# Designing a nanobody against a bacterial DUF1851 protein

The target is a bacterial DUF1851 domain-containing protein: MFFNENIVIEYSEDLYNDFIMQLGGKRFGHGLFNSFSKDNVKKWTEIVSEAYPEFQNLFKIFGYDWLGRCFGIDLRKSTYGNILMFEIGTNDVLEIPCTFDKFLNEEIPLYADACLAKSFFDEWMNNFGKSIVYGRCAGYKVPLFLGGEDIVNNLEDSDMEVYWSVLTQVKSKL

The starting binder is a 112-residue nanobody: EVQLVESGGGLVQAGGSLRLSCVASGITGGLNYMAWYRQPPGNERDWVATIFGGRLTYADSVKGRFTVSRDNAKNTLYLQMNSLEPEDTATYYCWDMRNRIWGQGTLVTVSS

The predicted pose of the binder on its target:
């Protein structure tokens, strides 16, 4: 069950394609997690690849979270591997050791605190009183790789493309 | 090279306590992106707890009973397990999210 135990999705033989076709371009949990639409997958693959050129052609992007972190299926071993989290604010690529099916049906619904920092999201919403609109994120005012603090006061409602473009340029000069 | 070595597992009666250690070597950037997982006999590996950018989070099944801590001077991550139940029987692993490496695991058996 994707993100909602009451939703049953009929699957073909490719869960990724079924996810993008049926649940792409949607906002979940007041902006906690957002799926890419079919039309956005190509663009966001290019944006993430520009920020992390060592991963070009080595992932299948599928969504982003409220902190503007992008998520993809790892393709470095030529089959669907674990989940990669591209965290532009730390200049890191982190791995969540689960399959795409488990990420959608277990990690997000049951363990959002671990994978999506749900408690931090709740703190941000309590301080600013608003959910995050699709295409936006709570981006770091000062990225953590430049010494910014990982606190709500260092976050601001940001456009996803602008946020990634700016931080990609900043990290390229490191 | 990054290496993770878990220890502290063993046999304990229900209601008892154990403290697991995960000693890290070769880590850059400290113990900021680490997790504990466990694999019950004959089952898949399950998430237990995470340090993510300095934030501690716990699976609902262990919240209030398990506590993660770290000692940066010793490059060691700890899992304090209290009020153990037979359902906690598993091999426990630490995971480094940045370096993408597992430890070898330490077995915890909780007898009823």

The site centres on a target strand running from Asp92 to Ile96, followed by Pro97. The binder's CDR3 loop lies along this strand, while its framework aromatics cover target Pro97, Tyr111 and Ala114, and its CDR2 loop reaches target Asp113, Phe120 and Asp150. Residues are numbered sequentially along each chain, without an antibody numbering scheme.

Every structure and effect on binding here is computed, not measured. Each step makes replacements in the baseline, the best design so far.

1. Phe52Asp and Thr57Ser, both in CDR2, give a much poorer predicted binder. Binder Phe52 rests against target Arg69, Met85 and Leu94, and Thr57 against target Asp113, but the variant has no reliable pose. Putting a charge beside a largely nonpolar patch is a plausible cause, although the two replacements are not tested separately.

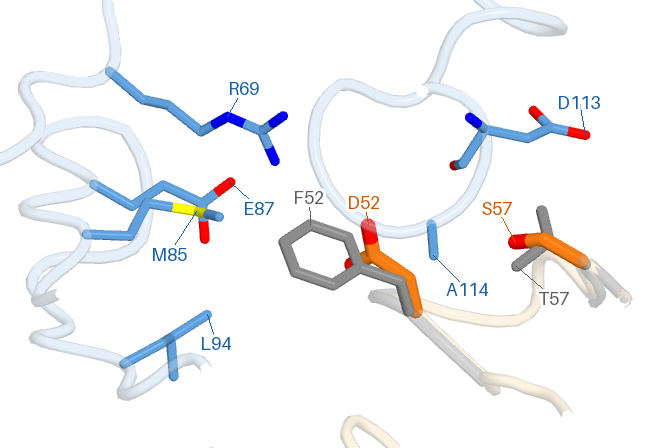
Phe52Asp and Thr57Ser overlaid on the earlier pose, with old side chains gray, new ones orange and target residues, including Met85, Leu94 and Asp113, blue. Here and below, any dashes link polar atoms that lie close in one sampled model; the description keeps to bonds found in a majority of the models.

2. Tyr33His in CDR1 and Arg100Phe in CDR3 are predicted to strengthen binding greatly, and both enter the baseline. Either side chain at binder position 33 touches target Leu94. Binder Arg100 hydrogen-bonds to the backbone of target Val93 but sits near target Arg76, another positive charge. The phenylalanine gives up that bond and lies against target Arg76, Val93, Leu94 and Glu95. Less repulsion and broader packing may explain the gain, though His33 could contribute.

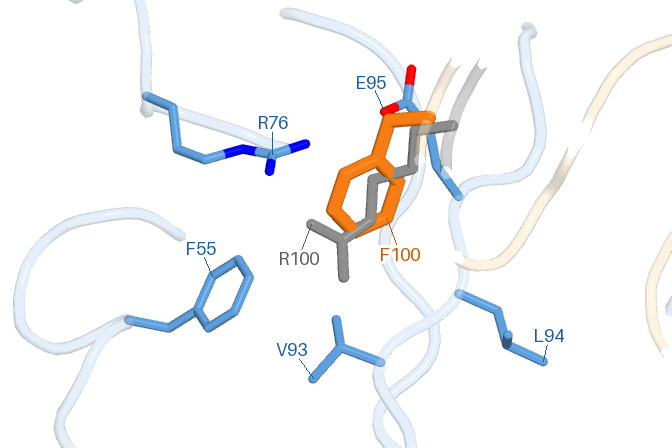
Arg100Phe beside target Arg76, Val93, Leu94 and Glu95.

3. With Phe100Asp alone, predicted affinity decreases sharply. The ring's contacts along the target strand give way to no dependable binding mode. Aspartate might seem a partner for target Arg76, but it offers little packing surface and may be repelled by target Glu95.

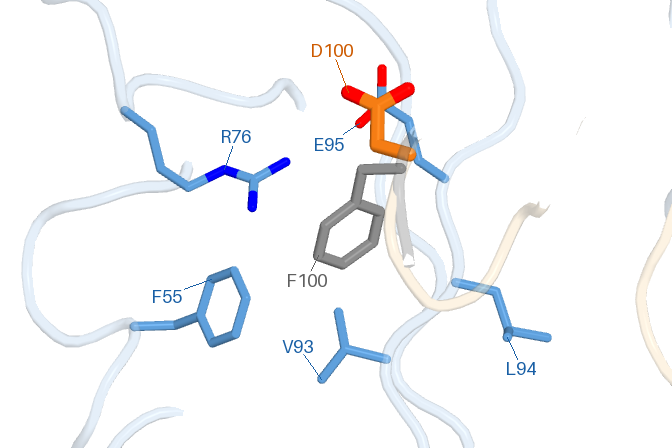
Phe100Asp overlaid on the earlier pose, near target Arg76 and Glu95.

4. Arg55Val in CDR2, together with Phe100Trp, comes out behind in the prediction. In the baseline, binder Arg55 leans on target Phe120 and forms a salt bridge with target Asp150. The variant docks differently: the valine meets target Tyr11, and the tryptophan meets target Phe28, Leu32, Phe33 and Ile108. The lost salt bridge, the bulkier ring or both may disfavor the original pose.

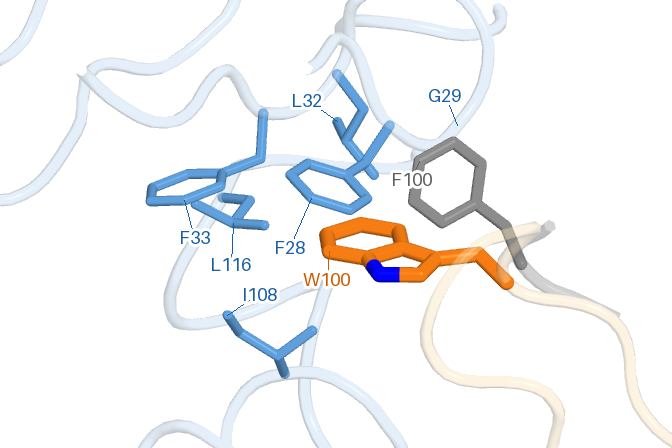
Phe100Trp with the old binder laid onto the new pose, near target Phe28, Leu32, Phe33 and Ile108.

5. The variant with Arg55Ser and Phe100Ile is predicted to bind much more weakly, and it cannot be placed with confidence. Serine lacks the length and charge that let arginine reach target Asp150, while branched isoleucine may fit the target strand less well than a flat ring. Either could be responsible.

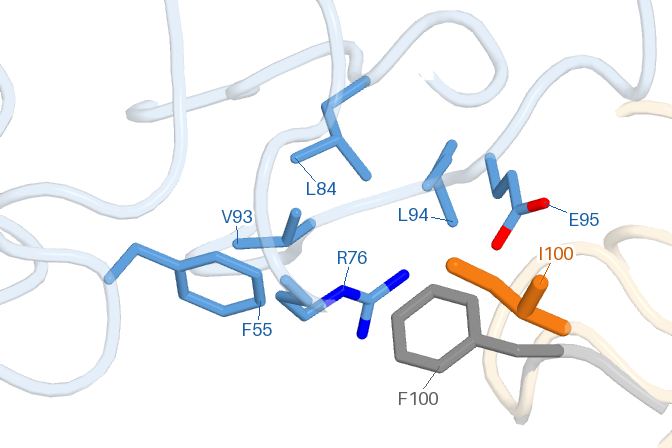
Phe100Ile overlaid on the earlier pose, beside target Arg76, Val93 and Glu95.

6. His33Ile and Phe52Ala make a poorer predicted binder. The isoleucine keeps the histidine's contact with target Leu94, whereas the alanine loses the phenylalanine's hold on target Met85 and Leu94 and finds no lasting substitute. The missing ring is the likelier cause, though this step does not isolate it.

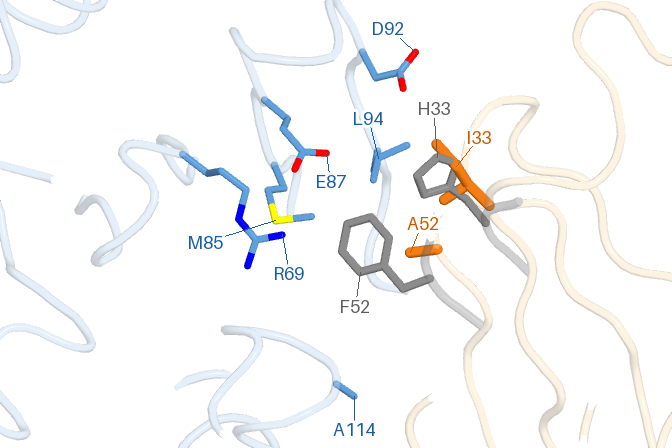
Phe52Ala and His33Ile around target Arg69, Met85 and Leu94.

7. Thr50Asn in CDR2 and Trp95Gly in CDR3 are predicted to weaken binding severely, leaving no convincing pose. Binder Thr50 only grazes target Ala114. Binder Trp95, however, hydrogen-bonds to the backbone of target Glu95 and presses against that residue and target Pro97. Glycine has no side chain to fill this space, which probably accounts for much of the loss.

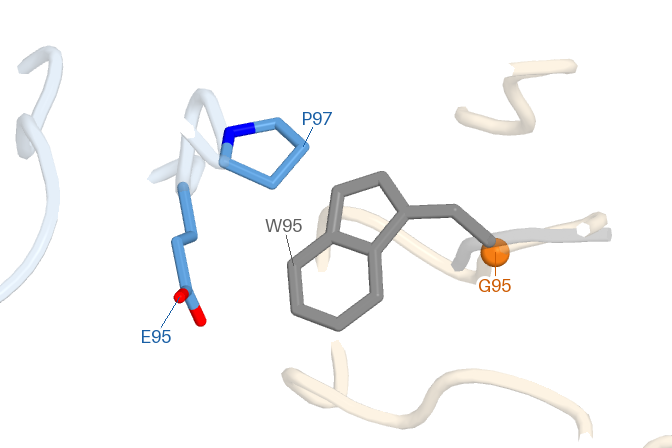
Trp95Gly next to target Glu95 and Pro97.

8. Met97Leu and Phe100Asp, both in CDR3, come out far behind in the prediction. Binder Met97 covers target Leu94 and pairs backbone to backbone with target Glu95, but the variant's placement is uncertain. Since Phe100Asp is already very costly alone, this says little about leucine.

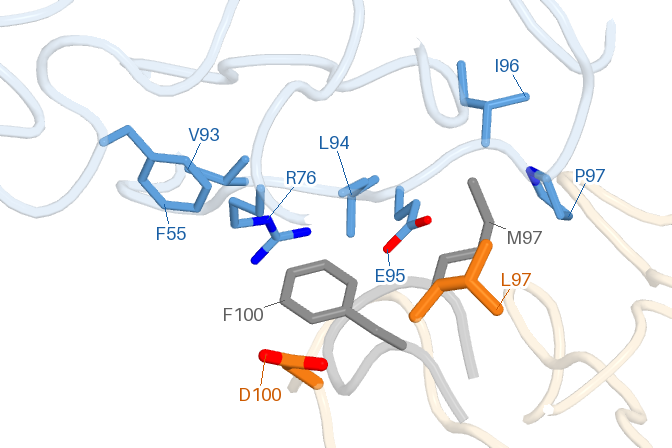
Met97Leu and Phe100Asp with target Arg76 and Val93 through Pro97.

9. With Thr57Ser and Phe100Pro, predicted affinity increases, and the pair joins the baseline. The serine touches target Asp113 and Ala114, as the threonine does. Of the phenylalanine's partners, the proline keeps only target Glu95, so contacts do not explain the gain. Proline's rigid backbone may hold CDR3 in a suitable shape, but neither replacement can take sole credit.

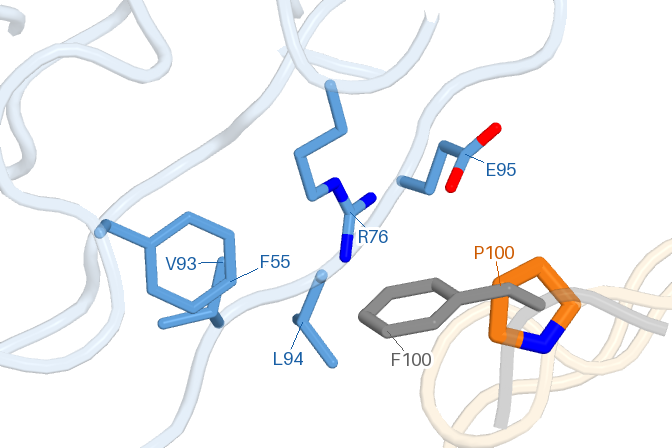
Phe100Pro beside target Arg76, Val93, Leu94 and Glu95.

10. Pro100Leu is predicted to weaken binding greatly. The proline sits against target Glu95, while the leucine variant finds no trustworthy pose. Being nonpolar is apparently not enough at binder position 100, where side-chain shape or loop geometry may matter more.

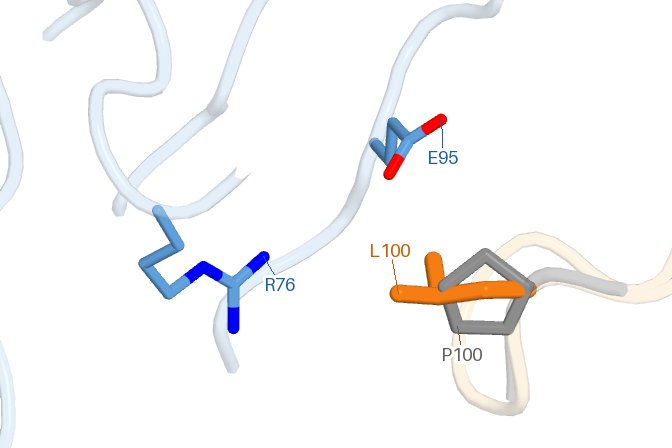
Pro100Leu near target Arg76 and Glu95.

11. Arg55Lys and Met97His yield a much poorer predicted binder. The lysine keeps the arginine's contact with target Phe120 and adds a hydrogen bond to the backbone of target Asp150. The histidine retains the methionine's contacts and adds a hydrogen bond to the backbone of target Glu95. These contacts leave the loss unexplained, although a polar ring may suit target Leu94 less well than flexible methionine.

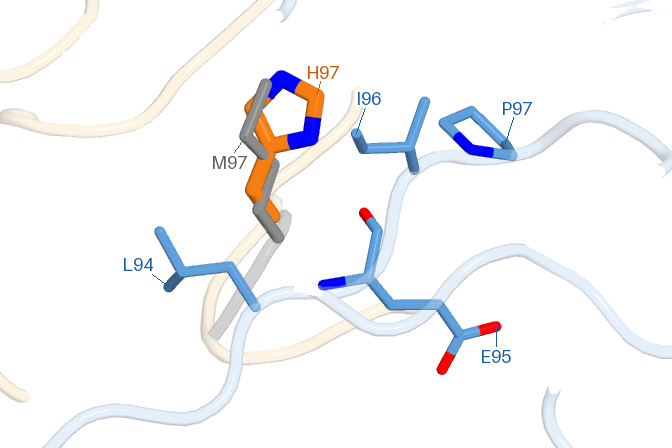
Met97His alongside target Leu94, Glu95, Ile96 and Pro97.

12. Leu56Asp and Ser57Gly, both in CDR2, leave predicted affinity about the same, so the baseline stays. Binder position 56 loses its faint contact with target Asp113. The serine meets target Asp113 and Ala114, whereas the glycine only brushes Asp113. Binder Trp47 gains a contact with that aspartate, perhaps compensating.

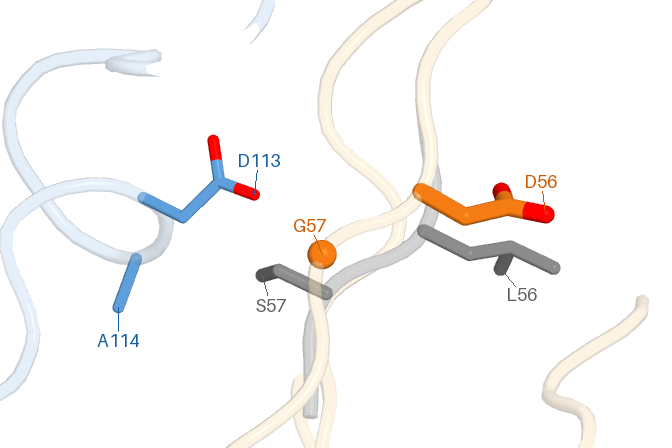
Ser57Gly and Leu56Asp near target Asp113 and Ala114.

13. With Gly53Arg in CDR2, the nanobody is predicted to bind much more tightly and becomes the baseline. The glycine has no consistent target contact, while the arginine forms salt bridges with target Glu87 and Asp150 and rests against target Leu144. These gains appear to outweigh its closeness to positively charged target Arg69 and the loss of binder Phe52's contact with target Met85.

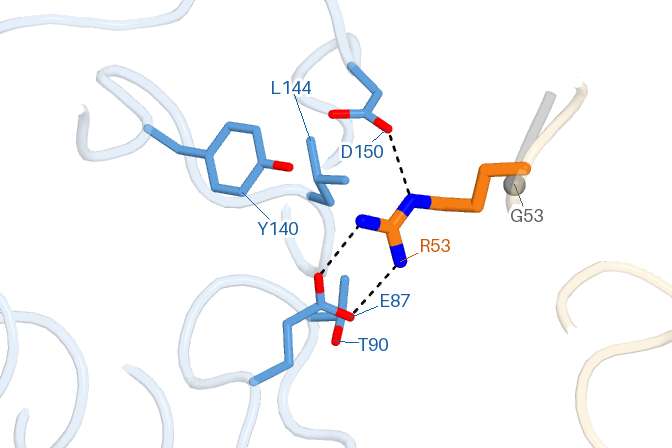
Gly53Arg among target Glu87, Tyr140, Leu144 and Asp150.

14. Arg53Asn and Ser57Arg come out far behind in the prediction. The shorter, neutral asparagine loses the salt bridges and only skims target Glu87, Thr90, Leu144 and Asp150. Binder Arg57 keeps the serine's contact with target Asp113, adds a salt bridge to it and reaches target Ala117. Elsewhere, binder Phe52 gains contact with target Glu87, and binder Arg98 loses its packing against target Asp92 and Leu94. The new salt bridge seemingly cannot make up for the losses.

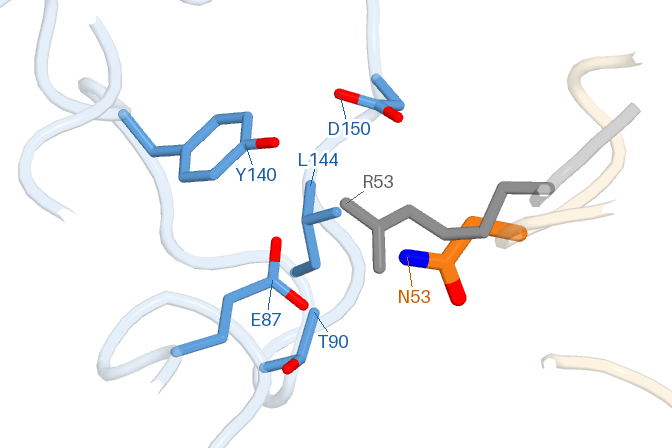
Arg53Asn with target Glu87, Thr90, Leu144 and Asp150.

15. With Phe52Arg and Trp95Glu, predicted affinity decreases steeply, and no reliable pose emerges. In the baseline, the phenylalanine covers target Leu94, and the tryptophan engages target Glu95 and Pro97. Charged side chains probably replace this aromatic packing poorly, and the new glutamate may also be repelled by target Glu95.

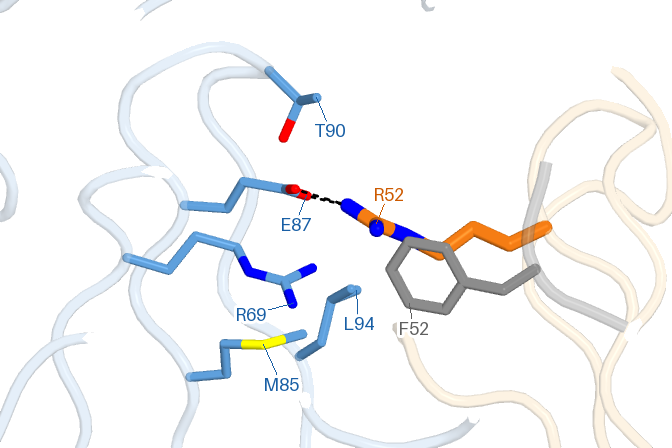
Phe52Arg near target Arg69, Met85, Glu87 and Leu94.

The best design overall comes from step 13. It carries Tyr33His, Gly53Arg, Thr57Ser and Arg100Pro, has a confidently modelled interface and is predicted to bind much more tightly than the starting nanobody.

Its sequence is: EVQLVESGGGLVQAGGSLRLSCVASGITGGLNHMAWYRQPPGNERDWVATIFRGRLSYADSVKGRFTVSRDNAKNTLYLQMNSLEPEDTATYYCWDMRNPIWGQGTLVTVSS

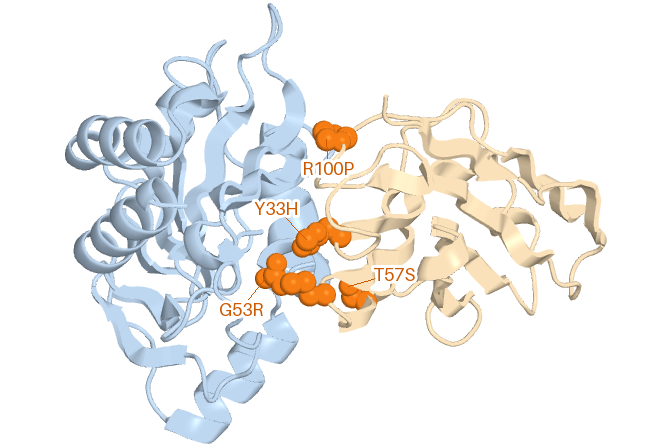
The whole final complex, with the target pale blue, the binder pale orange and side chains that differ from the start shown as orange spheres.

For this target, the predictions favor aromatic and nonpolar cover along the central strand. Binder His33, Phe52 and Met97 gather around target Leu94, while binder Tyr37, Trp95 and Trp102 cover target Pro97. Binder Trp95 and Met97 also hydrogen-bond to the backbone of target Glu95, and binder Trp47 extends the packing to target Tyr111 and Ala114.

Around that core, they favor arginines that reach the target's acids. The clearest case is binder Arg53, which bridges target Glu87 and Asp150. Binder Arg55 also pairs with target Asp150, and binder Arg98 with target Asp92. At binder position 100, the best designs carry proline or phenylalanine, while positions 56 and 57 appear more tolerant.

The predictions argue against aspartate or leucine at binder position 100. On the less direct evidence of paired replacements, they also discourage small or charged side chains in place of binder Phe52 and Trp95, and giving up Arg53, Arg55 or Met97.